Scientist: The target is the bacterial ABC transporter Uup C-terminal domain-containing protein: MSVQNEMRRVKKTNLEHSARRLRMEIESLAQTISINLDCGLKNPEELPVNEVDSQWDELKSKWADLNVTLAEIKRLEAELT

The starting antibody Fv, numbered sequentially along its heavy (HC) and light (LC) chains, is: VH: QVQLVQSGAEVKKPGSSVKVSCKASGGTFRSNQTSWVRQAPGQGLEWMGWIFPRYGVENYAQKFQGRVIITADESSNTAYMELNSLKSEDTAVYYCAKRIFFKAKIGGREHLGMDVIWGQGTMVTVSS VL: DIVLTQTPLSLPVSLGDQASISCRSSQSLLDLSGLSFLHWYLQKPGQSPKLLIYKVSDRASGVPDRFSGSGSGTDFTLKISRVEAEDLGVYFCSQVDFFKYTTFGAGTKLELK

Colleague: Every structure and outcome here is predicted by computer, with nothing measured in a lab.

Scientist: Can you tell me whether HC S31P/L112S with LC F99R weakens predicted binding?

Colleague: Yes, it does, and no reliable complex emerges. In CDR-H3, HC L112 originally rests against target S34 and I35, while LC F99 in CDR-L3 lies against target E25, L29 and K62. Losing these hydrophobic side chains may hurt, though the CDR-H1 proline could contribute too.

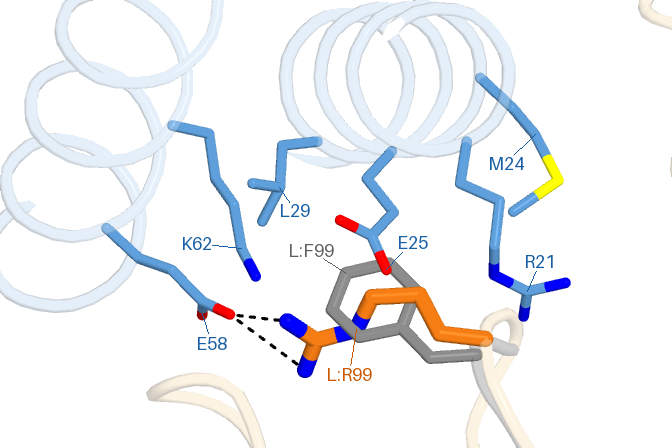
LC F99R near target E25, L29 and K62, with the old side chain gray, the new one orange and target residues blue. Dashes in these pictures mark polar contacts in a single prediction; only those that persist from model to model count as bonds in the text.

Scientist: Would the binder bind better or worse after HC G56E/L112R?

Colleague: Better, by prediction, so this becomes the running best. Arginine's long aliphatic stem preserves the packing on target S34 and I35, and the backbone hydrogen bond to target D38 survives. HC E56, like the glycine, only grazes target R20, and LC D58 loses its salt bridge to target K42. These contacts don't explain the gain.

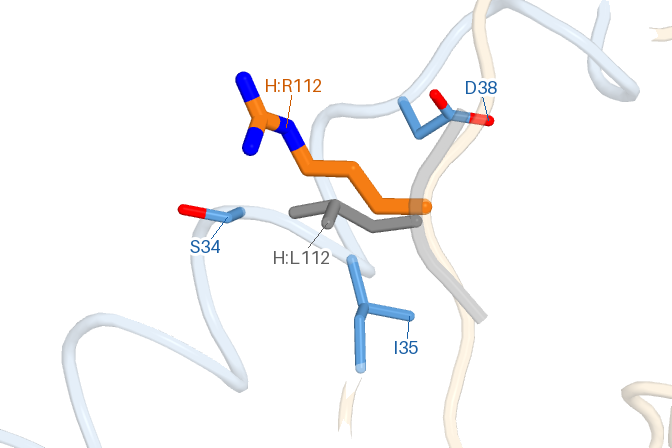
HC L112R beside target S34, I35 and D38.

Scientist: Does LC D58Y leave predicted binding unchanged?

Colleague: No, it goes down, with no dependable pose. This CDR-L2 aspartate only brushes target K42, but its negative charge may still suit that lysine.

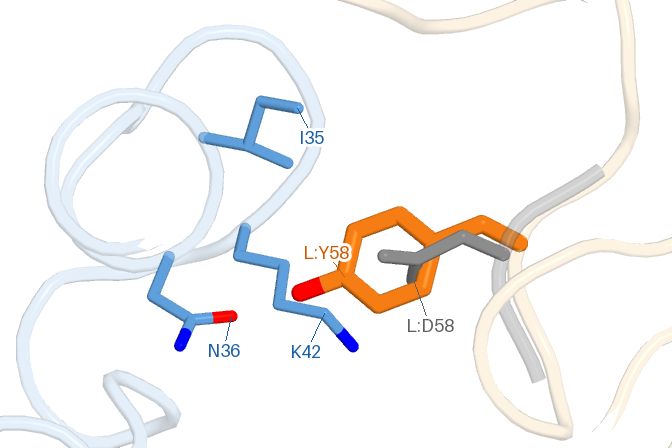
LC D58Y near target N36 and K42.

Scientist: Is HC R112G with LC F37Y expected to make a weaker binder?

Colleague: Yes, far weaker, and the placement becomes uncertain. Glycine removes the side chain covering target S34 and I35 and may loosen the loop. Tyrosine adds a hydroxyl to the CDR-L1 ring that meets target T32. Either could be responsible.

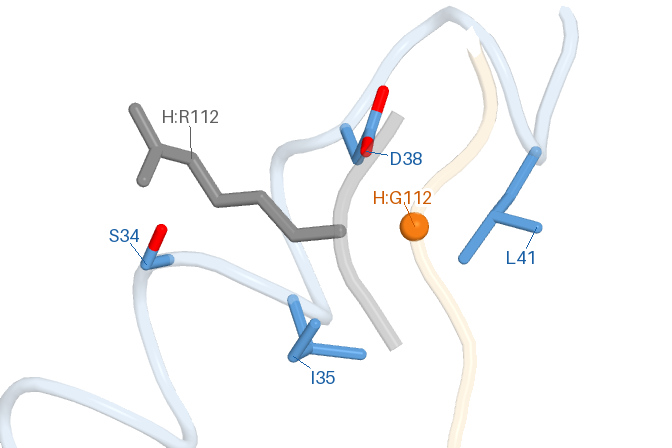
HC R112G by target S34, I35 and D38.

Scientist: Is predicted binding better or worse after HC I106K with LC D58Y?

Colleague: Far worse, without a credible pose. HC I106 in CDR-H3 leans on target L41, a poor partner for a charged lysine. That probably compounds the cost of LC D58Y.

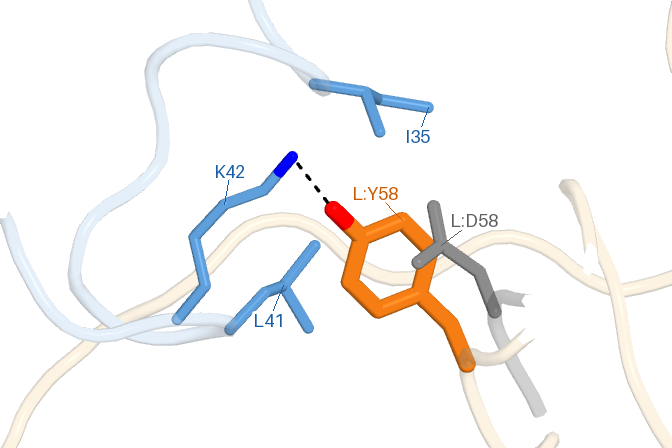
LC D58Y near target L41 and K42.

Scientist: Does HC S31N leave binding as it is?

Colleague: Yes, about the same in the model. Serine skims target E27 and asparagine skims E27 and S28, so this small polar position seems peripheral.

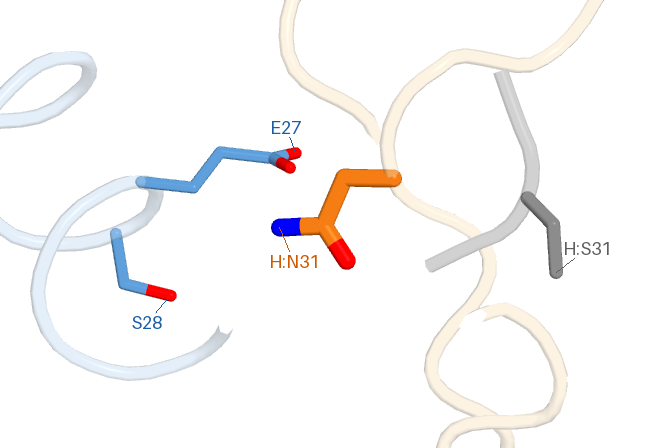
HC S31N near target E27 and S28, with the old binder overlaid on the new pose.

Scientist: I wonder whether HC R109Y with LC L35F weakens binding.

Colleague: Yes, the prediction is weaker. HC R109 in CDR-H3 gives up its hydrogen bond to the backbone of target C39. LC L35 nestles against target S28, L29 and T32, whereas phenylalanine meets L29 and E58, and neighbouring LC G34 loses its hydrogen bond to target E58. The ring may be too bulky.

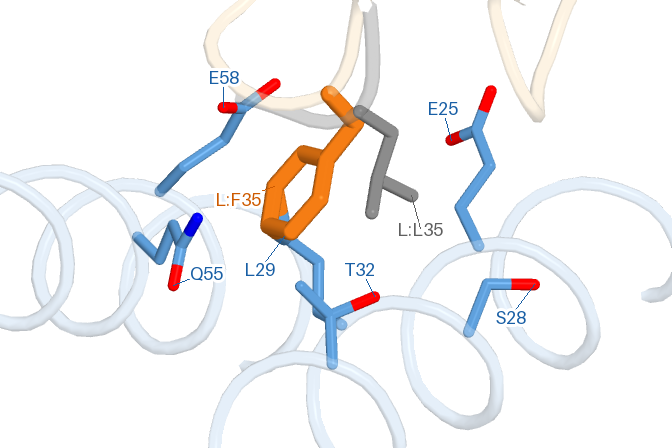
LC L35F among target S28, L29, T32 and E58.

Scientist: Would HC E110K bind better or worse?

Colleague: Neither, it should be similar in the model. Both side chains hardly reach target D38 and G40, presumably why reversing this CDR-H3 charge matters little.

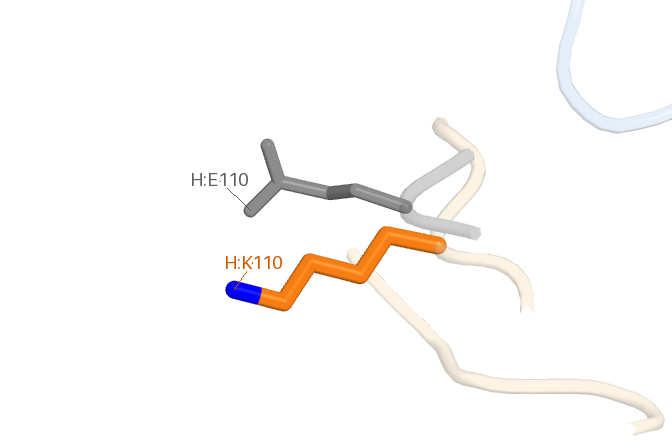
HC E110K, with no target residue close enough to draw.

Scientist: Does predicted binding stay the same with HC Y55H?

Colleague: No, it falls sharply, and no convincing complex forms. This CDR-H2 tyrosine lies across target R23, M24 and E27, hydrogen-bonding to E27 and, through the backbone, to R20. Histidine is shorter and more polar, and probably cannot provide both the packing and the reach.

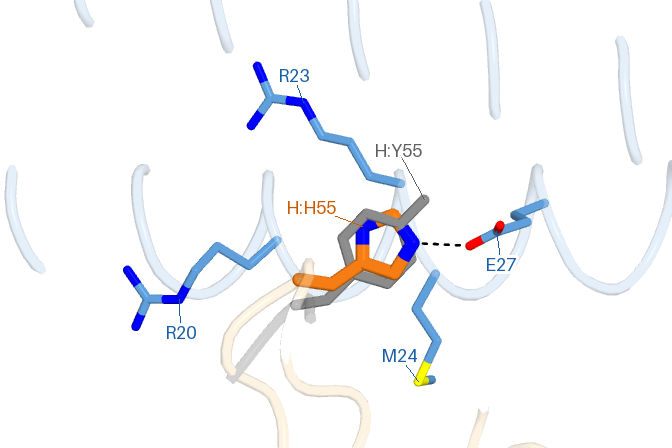
HC Y55H against target R20, R23, M24 and E27.

Scientist: Does HC F52I/V57N make this a weaker binder?

Colleague: Yes, much weaker by prediction, with no trustworthy pose. Both original CDR-H2 residues press on target M24, and the valine also touches target R20 and R21. Removing a ring and adding a polar amide probably disrupts the hydrophobic cluster around that methionine.

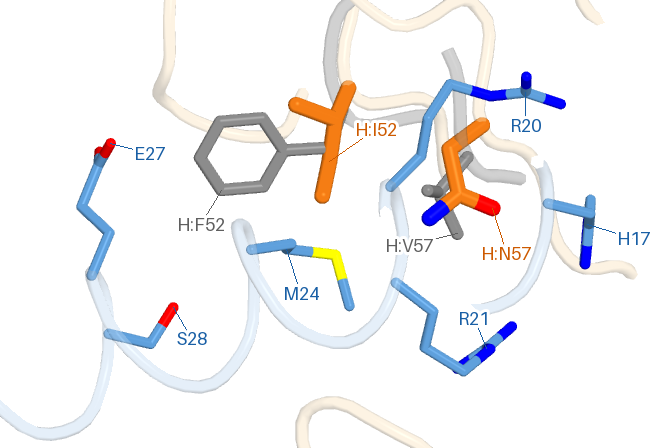
HC F52I/V57N near target R20, R21 and M24, with the variant overlaid on the earlier pose.

Scientist: Is binding expected to be better or worse after LC G34A?

Colleague: Better, and the substitution joins the running best. This CDR-L1 position keeps its backbone hydrogen bonds to target Q55 and E58, and the added methyl group now packs against both. LC L35 also gains contact with target Q55, suggesting a snugger fit.

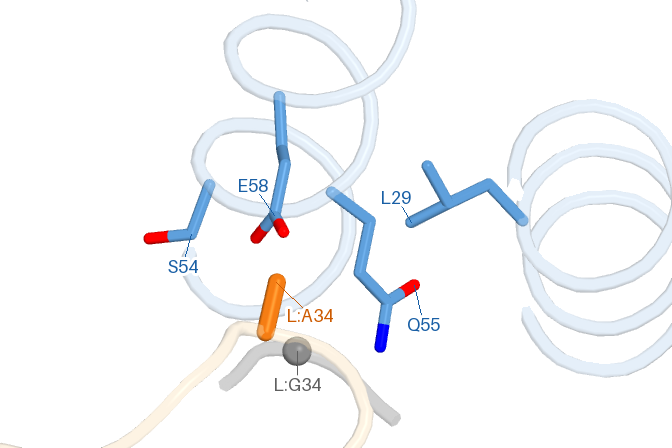
LC G34A beside target Q55 and E58.

Scientist: Does HC H111R with LC D58Y leave binding unchanged?

Colleague: No, predicted binding drops. The CDR-H3 histidine sits against target G40 and L41, while arginine keeps only L41. The tyrosine rests on target K42, but it is already costly alone, so arginine's share is unclear.

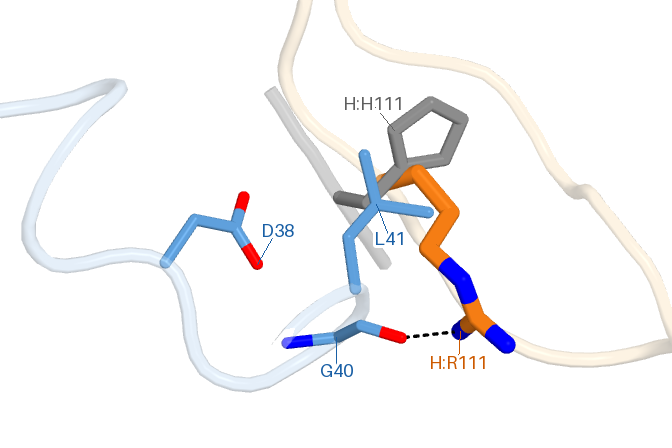
HC H111R near target G40 and L41.

Scientist: Would HC S31N/F102L with LC L35N weaken binding?

Colleague: Yes, in the model. HC 31 stays marginal, and HC 102 has no steady target contact either way. LC N35 hydrogen-bonds to target S28 and T32 but keeps only L29 of leucine's packing partners. Those bonds may not repay the lost packing, though the variant doesn't isolate this.

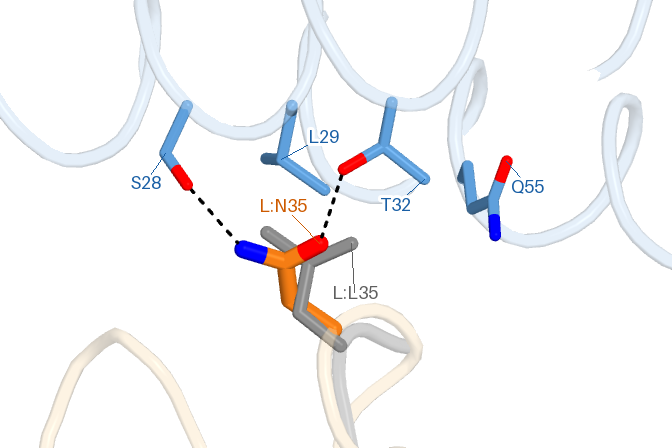
LC L35N among target S28, L29, T32 and Q55.

Scientist: Better or worse after LC L32S/D58Y?

Colleague: Worse, the prediction says. LC 32 in CDR-L1 makes no lasting target contact before or after. The tyrosine loses touch with target K42, and HC R109's hydrogen bond to target C39 disappears. LC D58Y may be enough to explain the decline.

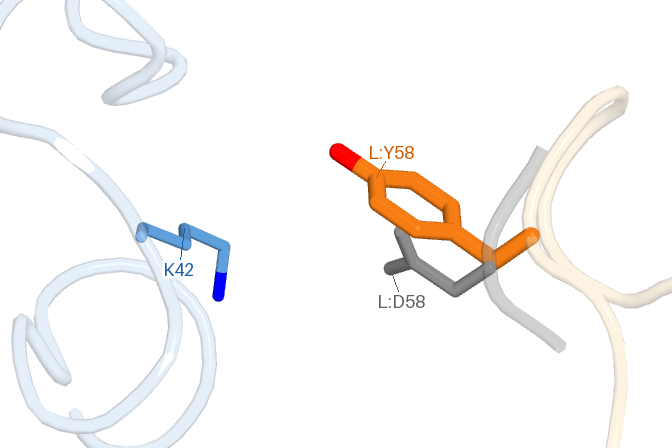
LC D58Y near target K42.

Scientist: With LC A34 in place, does LC D58Y alone leave binding unchanged?

Colleague: No, computed binding goes down. The ring packs on target K42, yet HC R109 again loses its bond to target C39. An added contact need not help, and aspartate's charge or small size may suit this spot better.

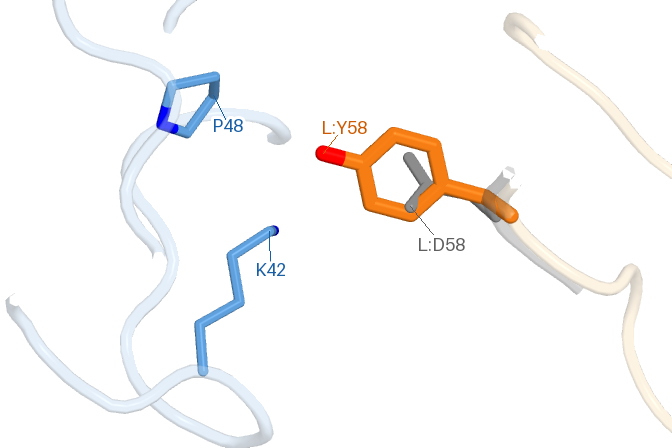
LC D58Y near target K42 and P48.

Scientist: Might HC I106L/R109Y/G113N make a weaker binder?

Colleague: Stronger, in fact, by prediction, and all three enter the running best. Leucine keeps the hydrophobic contact with target L41. Tyrosine trades the bond to target C39 for a light touch on G40 and L41, and position 113 still just grazes target I35. Over in CDR-H1, HC R30 gains a salt bridge to target E27 and HC N32 a hydrogen bond to target S28. The binder may settle differently, but no single substitution can take the credit.

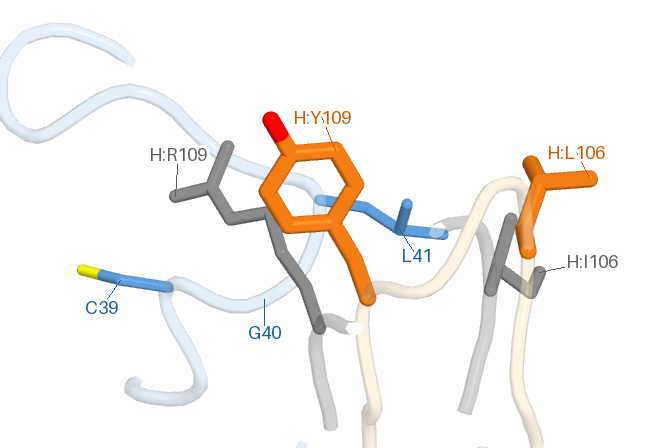
HC I106L/R109Y by target C39, G40 and L41.

Scientist: Would predicted binding be better or worse after HC F101K?

Colleague: Far worse. The CDR-H3 phenylalanine covers target Q31 and I35, while lysine keeps only I35, and both new CDR-H1 bonds vanish. A thin, charged side chain seems a poor replacement for a broad ring on this helix face.

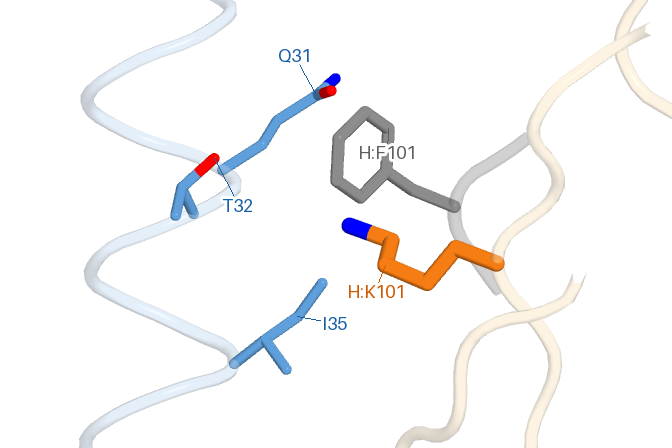
HC F101K against target Q31, T32 and I35.

Scientist: Does HC Y55K/Y109S/E110D leave binding unchanged?

Colleague: No, predicted binding falls steeply, and the pose is unresolved. HC 109 and 110 have only glancing contacts, so I suspect Y55K. It removes the ring and puts a positive charge near target R20 and R23, and histidine is also unfavorable there.

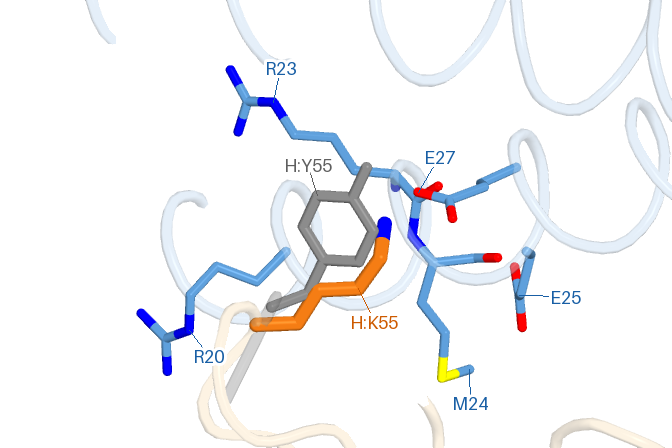
HC Y55K near target R20, R23, M24 and E27, with the variant overlaid on the earlier pose.

Scientist: Which design is best overall?

Colleague: The one with HC G56E/I106L/R109Y/L112R/G113N and LC G34A, predicted to bind far better than the start: VH: QVQLVQSGAEVKKPGSSVKVSCKASGGTFRSNQTSWVRQAPGQGLEWMGWIFPRYEVENYAQKFQGRVIITADESSNTAYMELNSLKSEDTAVYYCAKRIFFKAKLGGYEHRNMDVIWGQGTMVTVSS VL: DIVLTQTPLSLPVSLGDQASISCRSSQSLLDLSALSFLHWYLQKPGQSPKLLIYKVSDRASGVPDRFSGSGSGTDFTLKISRVEAEDLGVYFCSQVDFFKYTTFGAGTKLELK

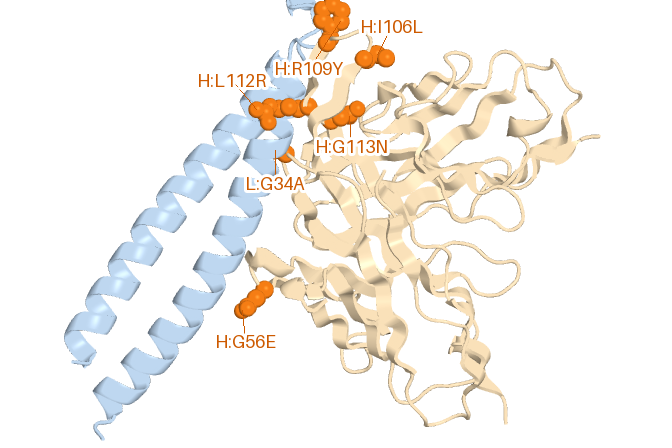
The final complex, with the target pale blue, the binder pale orange and changed side chains as orange spheres.

Scientist: So what does this target want from a binder?

Colleague: The predictions favor hydrophobic coverage of its helices, edged with polar bonds. HC W50, F52, Y55 and V57 surround target M24, while HC R30, R54 and Y55 bond to target E27. Target I35 suits an aromatic at HC 101 and a long side chain at HC 112, and target L41 an aliphatic one at HC 106. On LC, they favor alanine at 34 against target Q55 and E58, leucine at 35, and phenylalanine at 37 and 99. HC 31 and 110 each tolerate a polar swap. The clearest things to avoid are replacing HC Y55, putting lysine at HC 101, and putting tyrosine at LC 58.